# Nanobody designs against an ArsR family transcriptional regulator

The target is an ArsR family transcriptional regulator, possibly a single domain of it. Proteins of this family are winged-helix DNA-binding regulators, many of which respond to metal ions.

Target sequence: MMTLADRLREDRRLCIVRLTAEDADYRLNTSVLASALADLGHGVARDVVEADVAWLAEQGLVTAESLGGGKVTVVALTGRGLDVAQGRAVVPGVKRPRPGV

The site combines helices, a strand and loops. L19, L28, V32, A36 and L40 offer greasy surface, R18 is positively charged, and E22 and D23 are negatively charged. A24, Y26 and the chain end around G100 and V101 add loop surface.

The binder is a nanobody, numbered straight along its chain rather than by an antibody scheme.

Starting nanobody: QVQLQESGGGLVQAGGSLRLSCAASGRTFGVHVMGWFRQAPGKEREFVAAISRVLGRTKYVDSVKGRFTISRDNSKNTVYLEMNSLKPEDTAVYYCGAKRDFVVGGVGLGDFEYWGQGTQVTVSS

Folding the sequences together gives this model.
Amino acid sequence: MMTLADRLREDRRLCIVRLTAEDADYRLNTSVLASALADLGHGVARDVVEADVAWLAEQGLVTAESLGGGKVTVVALTGRGLDVAQGRAVVPGVKRPRPGV
Amino acid sequence: QVQLQESGGGLVQAGGSLRLSCAASGRTFGVHVMGWFRQAPGKEREFVAAISRVLGRTKYVDSVKGRFTISRDNSKNTVYLEMNSLKPEDTAVYYCGAKRDFVVGGVGLGDFEYWGQGTQVTVSS
Repeated sequence: MMTLADRLREDRRLCIVRLTAEDADYRLNTSVLASALADLGHGVARDVVEADVAWLAEQGLVTAESLGGGKVTVVALTGRGLDVAQGRAVVPGVKRPRPGV
Repeated sequence: QVQLQESGGGLVQAGGSLRLSCAASGRTFGVHVMGWFRQAPGKEREFVAAISRVLGRTKYVDSVKGRFTISRDNSKNTVYLEMNSLKPEDTAVYYCGAKRDFVVGGVGLGDFEYWGQGTQVTVSS
């Protein structure tokens, strides 16, 4: 049985790929992501966002490049990341978008 | 649950401008996408413009690009439609719509969950 923390993390990861997919260049930095996630009810510390980005990169859903001596990361969506964002692929550890409602 | 109230409609000469407003109230948590549709007499309601609150992304129907601008006030649950260079074919009842999502995505009638009562825009030639 998944814990509440596990469900929140999976939802936050889905939000990251869906937010990045909304960018015209499929790229956002983790400062923008943290602000956008807080607006969506995921008000977490920057290091939690960085950890989710690192995990998503390990899955091949995003690429990640650190800037400013590691203070911020540029996140870019991969083709598989876009498939997940649009509900065309399922990756364990990322919440499935709900059909309907 | 969510109430949408349009204002700003009226009668205007061709080439003129109007600004529509839509205020959202009630259970607005999670309502990040708002937009405008219009319905001319004898026609189906059609998409005009939408905006997402979170990243400010916009989408427009081709026939209004360059003439209409959708915007929002971050301090209010209010979106605006600035309509410039108005034409008689813009005459319609304009409806505010909203949905519980942060991605603009699909802009069909079935993609929006909440609707206002509409405001009449009449453009005389």

In its modelled complex, CDR1 and CDR2 covered much of the greasy surface, while CDR3 reached R18 and E22. Structures and outcomes alike were computed, by comparing predicted interfaces, and none was measured. Each design was built on the current lead and replaced it only if it was predicted to bind better.

## L55->Q

L55, in CDR2, rested against the target's L19. Variant L55->Q, scored against the target: a large predicted loss in affinity. Q55 could not be placed with confidence, so its contacts are unknown. Probably a polar amide suited this greasy neighbourhood poorly. The starting nanobody remained the current lead.

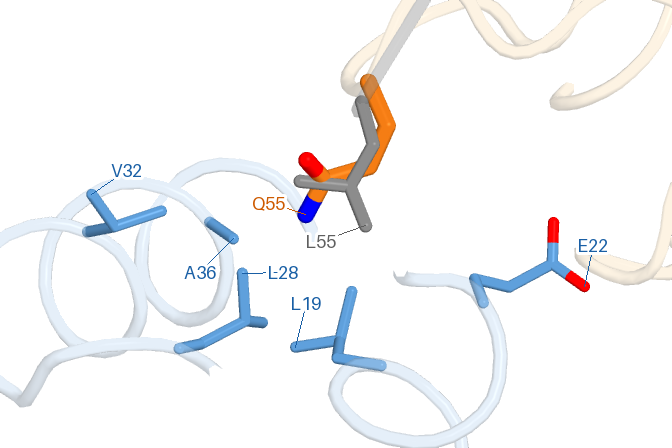
Close-up of L55->Q near target residues L19, L28 and A36, with the old side chain gray, the new one orange and the target's residues blue. Here and below, any dashes link polar atoms that lie close in one sampled model; the text follows the consensus of the predictions, so the two can differ.

## D101->S

D101, in CDR3, formed a salt bridge with the target's R18. Think of D101->S as a severe downgrade to predicted binding. The model gave no dependable position for S101. Serine is uncharged and cannot form that salt bridge, which may explain the loss. The lead was unchanged.

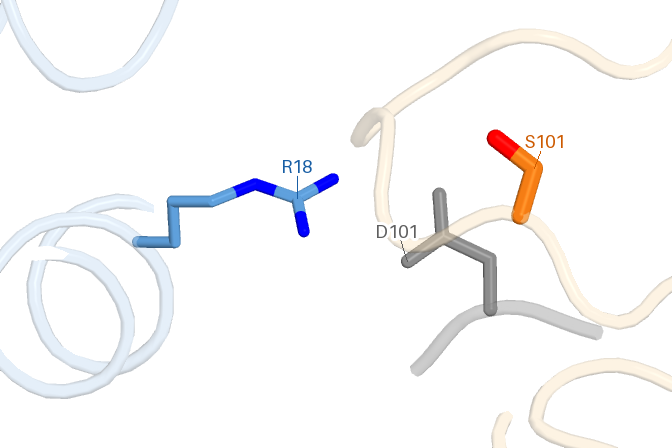
Close-up of D101->S beside the target's R18.

## V104->I

V104, also in CDR3, had only slight contact with the target's E22. V104->I vs. the current lead: about equivalent, as predicted. I104 kept the same slight contact. The two side chains are both greasy and close in size, so a small effect is plausible. The replacement was not carried forward.

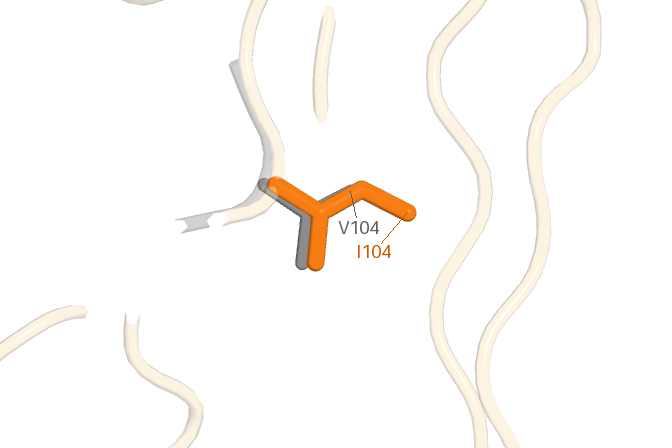
Close-up of V104->I, with no target residue near enough to be drawn.

## L55->M / D101->Q / V103->Y

This design changed three contact residues at once: L55 against L19, D101 in its salt bridge with R18, and V103, in CDR3, which touched R18 and E22. The set was expected to lower affinity for the target greatly. None of the new side chains had a reliable placement. Losing the charge at 101 may have contributed, but the three effects cannot be separated. The lead stood.

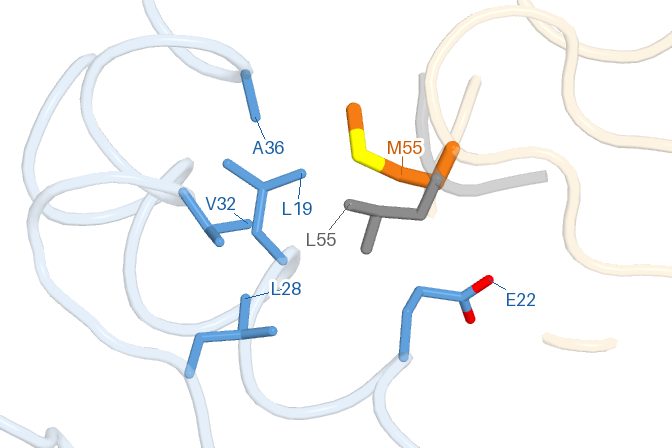
Close-up of L55->M near target residues L19, L28 and A36.

## D101->E

Here D101, the partner of the target's R18, was replaced by the other acidic residue. Once D101->E was made, the predicted interaction with the target was badly undermined. E101 had no trustworthy pose. Glutamate keeps the negative charge but is longer, so the fit around R18 may have mattered as well as the charge. The starting nanobody still led.

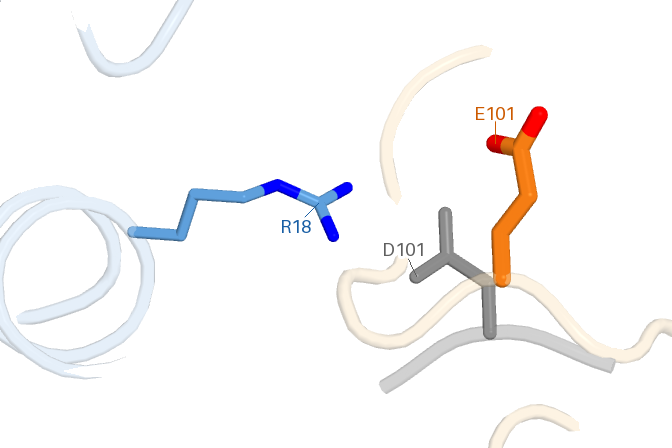
Close-up of D101->E beside the target's R18.

## V103->L

V103 lay against the target's R18 and E22. Carrying V103->L, the complex appeared less stable than the current lead in the prediction, a plain loss rather than a large one. Contacts for L103 could not be read with confidence. Leucine is also greasy but bulkier, so crowding beside two charged residues is a possible cause. The lead did not change.

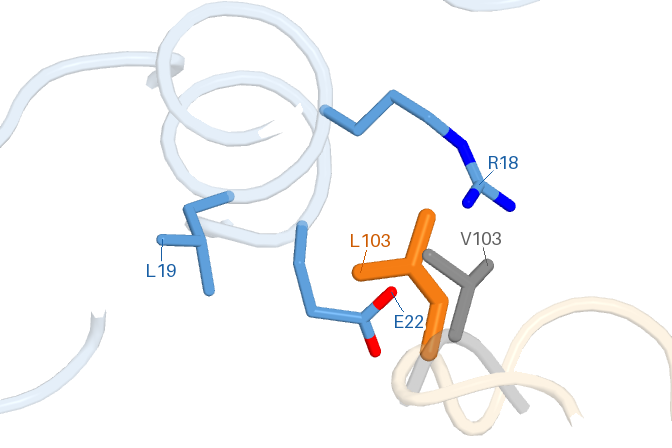
Close-up of V103->L near target residues R18, L19 and E22.

## L55->K

L55 was tested again, still resting on L19 in the lead. Variant L55->K, scored against the target: a large loss in predicted affinity. The model did not settle on a clear position for K55. A charged side chain, like the polar glutamine before it, was probably a poor match for the greasy surface. The lead was retained.

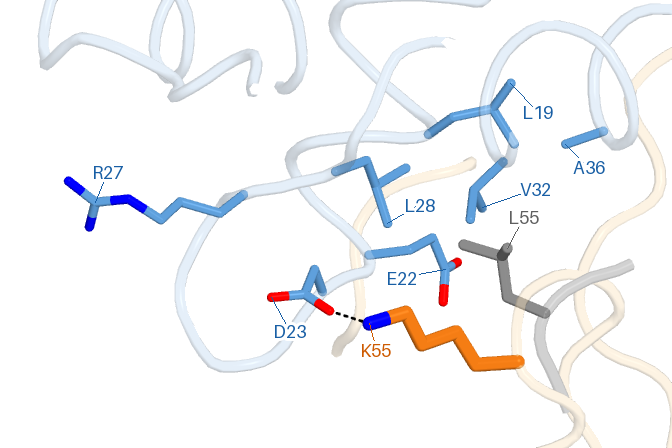
Close-up of L55->K near target residues L19, E22, D23 and L28.

## F102->W

F102, in CDR3, touched the target's C15, R18, L19 and L40. Think of F102->W as a major downgrade to binding, as predicted. The pose of W102 was too uncertain to interpret. Tryptophan is aromatic too, but larger, and may not have fitted the space that phenylalanine filled. F102 stayed in the lead.

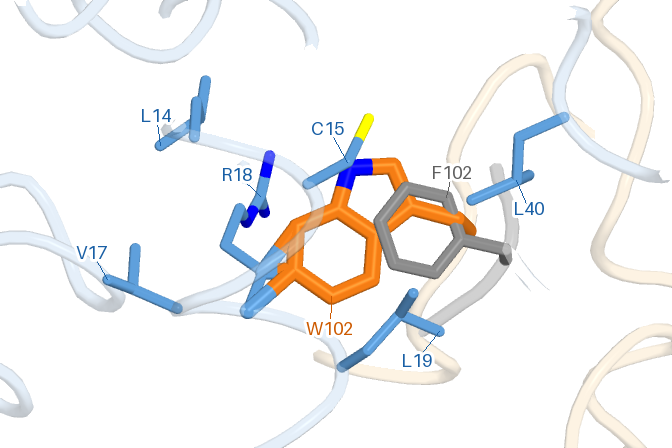
Close-up of F102->W near target residues C15, R18, L19 and L40.

## R57->Q / F102->L / V103->S

R57, in CDR2, touched E22 and its side chain hydrogen-bonded to that residue's backbone. F102 covered C15, R18, L19 and L40, and V103 met R18 and E22. R57->Q / F102->L / V103->S vs. the current lead: predicted to be stronger, and so the new lead, with all three replacements carried forward.

The binder shifted on the target. Q57 now hydrogen-bonded to D23 and to the backbone of A24. L102 touched R18, A21, E22 and A85, while S103 met Y26 and hydrogen-bonded to the backbone of D23. Elsewhere F29 reached V101 and S52 bonded to E22, but H32 left L40, V54 left A36, and D101 lost its salt bridge with R18. Small and polar side chains perhaps suited the new position better, though no single replacement can take the credit.

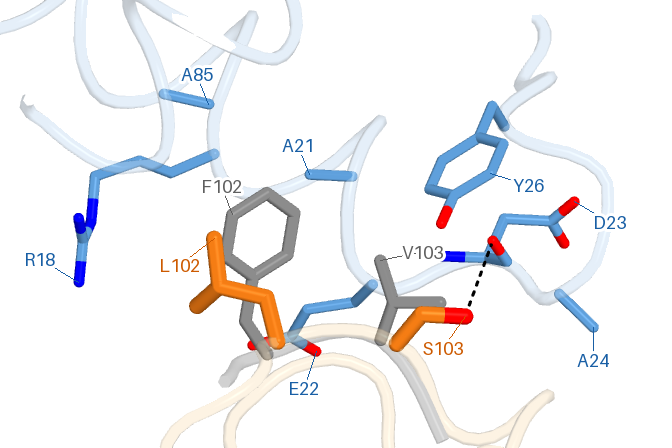
Close-up of F102->L / V103->S near target residues R18, E22, D23, Y26 and A85.

## F29->V / G30->I / L102->A

In the new lead, F29 in CDR1 lay against V101, G30 beside it had slight contact with G100 and V101, and L102 touched R18, A21, E22 and A85. The three replacements together were expected to lower affinity for the target sharply. None of them was placed confidently. Alanine fills far less space than leucine, a possible factor at 102, but the design does not isolate it. The lead stood.

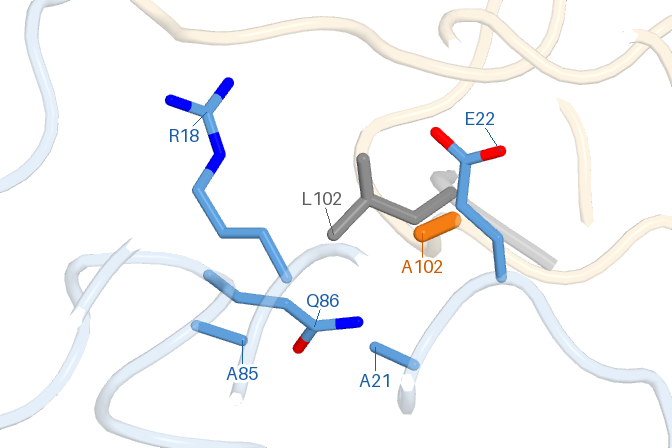
Close-up of L102->A near target residues R18, A21, E22 and A85.

## G30->N / L55->I / L102->N

G30 had its slight contact with G100 and V101, and L102 its contacts with R18, A21, E22 and A85. L55 now touched L19, E22 and L28, with its backbone hydrogen-bonded to E22. Once these replacements were made, the predicted interaction with the target was heavily undermined. No new contacts could be trusted. Polar asparagine may have been a poor substitute for leucine at 102, though the other two changes may share the blame. The lead was kept.

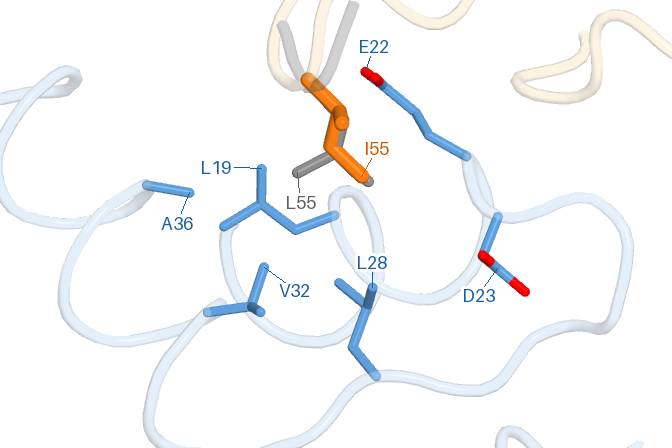
Close-up of L55->I near target residues L19, E22, L28 and V32.

## R100->Y

R100, in CDR3, made only slight contact with the target's G100. Carrying R100->Y, the complex appeared far less stable than the current lead in the prediction. Y100 had no dependable pose. So slight a contact does not account for so large a loss, and the cause remains open. R100 stayed in the lead.

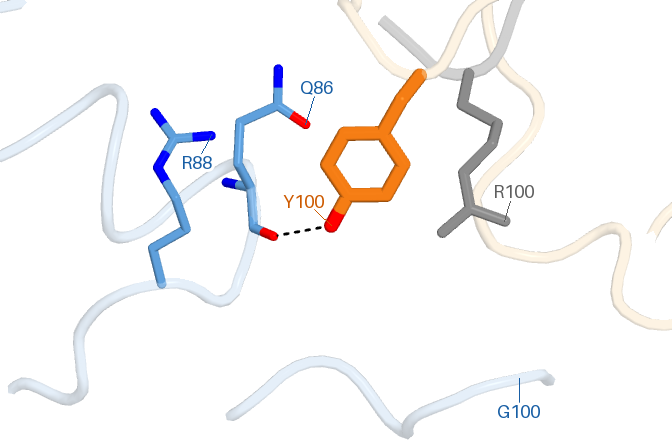
Close-up of R100->Y near target residues Q86, R88 and G100.

## F29->P / L102->F / G105->L

F29 lay on V101, L102 touched R18, A21, E22 and A85, and G105 in CDR3 had slight contact with A24. Variant F29->P / L102->F / G105->L, scored against the target: a plain loss in predicted affinity.

P29 held no lasting contact, F102 touched R18, L19, E22 and L40, and L105 met E22. The binder shifted again: H32 returned to L40, V54 to A36, and D101 to its salt bridge with R18, while S52 lost E22. Phenylalanine's bulk at 102 may favour this other position, but three changes were made together. The lead was unaffected.

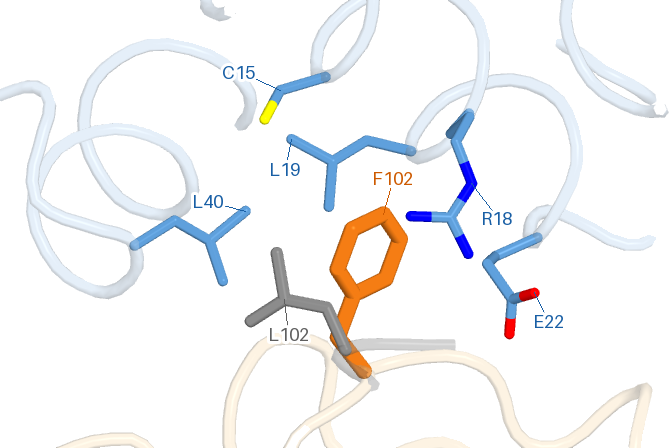
Close-up of L102->F near target residues C15, R18, L19, E22 and L40.

## G30->R / V54->I / R100->L

G30 and R100 had only slight contacts, with G100 and V101 and with G100 respectively. V54, in CDR2, touched L19, E22 and L40, and its backbone hydrogen-bonded to E22. Think of this trio as a downgrade to predicted binding, of plain size. I54 kept every V54 contact, R30 still met G100 slightly, and L100 held nothing steady. These small differences do not clearly explain the result. None of the replacements was carried forward.

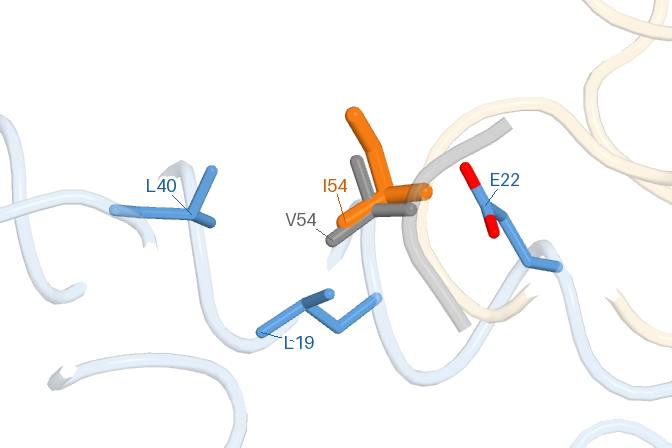
Close-up of V54->I near target residues L19, E22 and L40.

## L55->P / Q57->K / D101->E

L55 held L19, E22 and L28, Q57 bonded to D23 and the backbone of A24, and D101 now had only slight contact with Q86. L55->P / Q57->K / D101->E vs. the current lead: much weaker, by prediction. No new side chain had a credible placement. Proline cannot donate a backbone hydrogen bond, which may have hurt at 55, but the design does not separate the three effects. The lead stood.

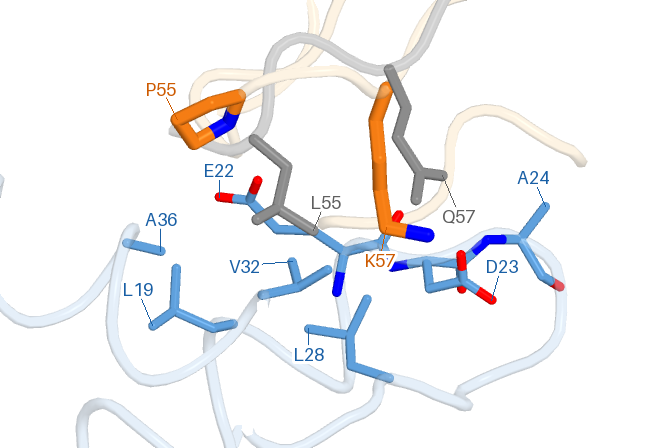
Close-up of L55->P / Q57->K near target residues L19, E22, D23, A24 and L28.

## F29->M / S52->R / L102->Y

F29 touched V101, S52 in CDR2 hydrogen-bonded to E22, and L102 lay among R18, A21, E22 and A85. This combination was expected to lower affinity for the target by a wide margin. The new contacts were too uncertain to describe. Tyrosine is larger and more polar than leucine, which may have counted against it at 102, although the other changes cannot be excluded. The lead was retained.

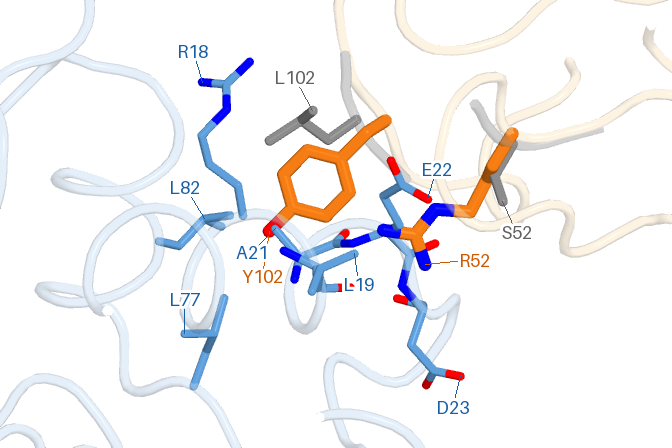
Close-up of S52->R / L102->Y near target residues R18, A21, E22 and D23.

## F29->Y / L55->M / V104->N

F29 met V101, L55 held L19, E22 and L28, and V104 now shared a backbone-to-backbone hydrogen bond with E22. Once the three were replaced, the predicted interaction with the target was severely undermined. Again, no reliable contacts emerged. Asparagine is polar where valine is greasy, a possible problem at 104, but the loss cannot be assigned to one position. The lead was unchanged.

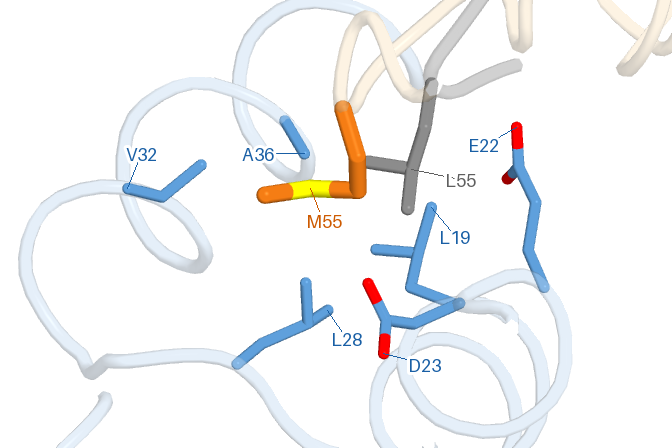
Close-up of L55->M near target residues L19, E22, D23 and L28.

## F29->L / V54->I / D101->T

F29 lay against V101, V54 touched L19, E22 and L40, and D101 had its slight contact with Q86. Carrying these replacements, the complex appeared about as stable as the current lead in the prediction. L29 touched G100 and V101 lightly, I54 kept all of V54's contacts, and T101 still met Q86 slightly. S103 gained a backbone-to-backbone hydrogen bond with A21. Similar greasy side chains at 29 and 54 may explain the small net effect. The set was not carried forward.

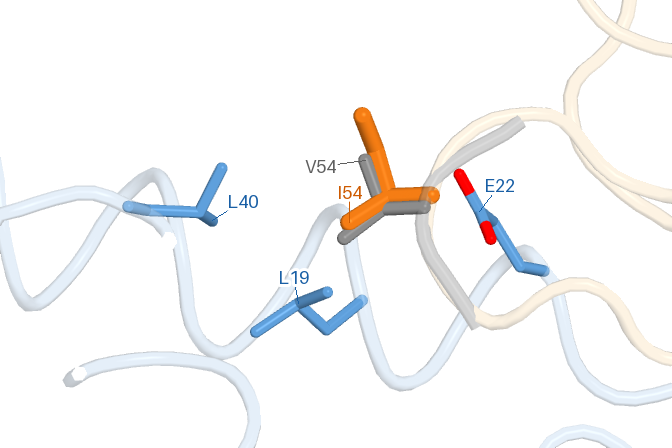
Close-up of V54->I near target residues L19, E22 and L40.

## Q57->R

Q57 hydrogen-bonded to D23 and to the backbone of A24. Variant Q57->R, scored against the target: a gain in predicted affinity. This design became the new lead. R57 formed a salt bridge with D23, while F29 lost V101 and L102 lost E22. Arginine's positive charge opposite an acidic residue is the likely reason, and here the replacement was tested alone.

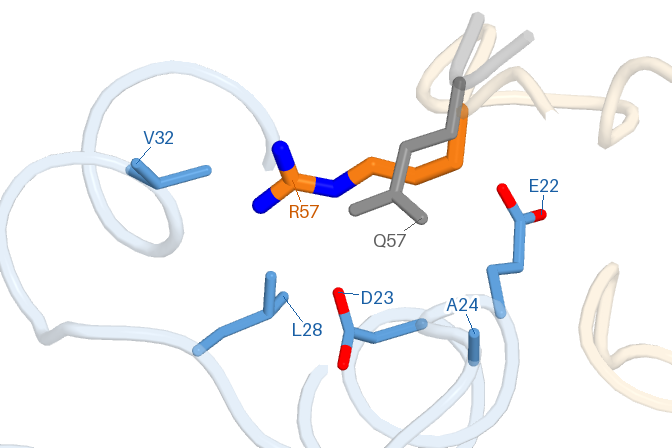
Close-up of Q57->R near target residues E22, D23 and A24.

## The best design

The last lead was the best overall. It was predicted to bind far better than the starting nanobody, with moderate confidence in its interface. It differed from the start only by F102->L and V103->S, because position 57 had returned to arginine.

Best nanobody: QVQLQESGGGLVQAGGSLRLSCAASGRTFGVHVMGWFRQAPGKEREFVAAISRVLGRTKYVDSVKGRFTISRDNSKNTVYLEMNSLKPEDTAVYYCGAKRDLSVGGVGLGDFEYWGQGTQVTVSS

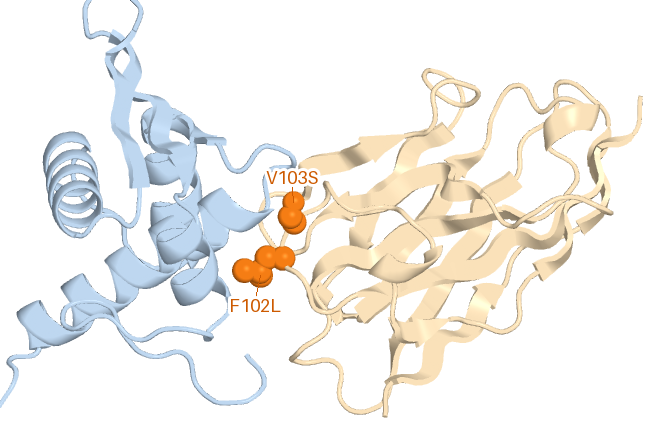
The whole complex, with the target pale blue, the binder pale orange and the side chains that differ from the start shown as orange spheres.

## What this target wants from a binder

The predictions favor a greasy CDR2 centre. L55 covers L19 and L28, and V54 covers L19 and L40, while the backbone of both bonds to E22. Glutamine and lysine at 55 each failed alone; methionine, isoleucine and proline failed only in groups, so their own effects are less certain. Isoleucine at 54 kept valine's contacts, but its designs gave mixed results.

Beside this patch, the predictions favor a positive charge facing D23. Arginine at 57 beat glutamine in a direct comparison, whereas lysine was tried only in a losing group. S52 adds a hydrogen bond to E22.

In CDR3, leucine at 102 and serine at 103 look best in the final position, touching R18, A21 and A85 and reaching D23 and Y26. They arrived together with a third change, so their separate shares are unknown. Tryptophan at 102 failed alone in the earlier position, and every later substitute for leucine there belonged to a losing group. V104 adds a backbone bond to E22.

The role of D101 depended on the pose. It mattered while it paired with R18, but threonine was tolerated, within a group, once that pairing was gone. In CDR1, F29, G30 and H32 meet the chain end at G100 and V101, where leucine at 29 was also tolerated within a group.

The predictions advise against polar or charged side chains at 55, tryptophan at 102 and tyrosine at 100, though the contacts do not explain the last.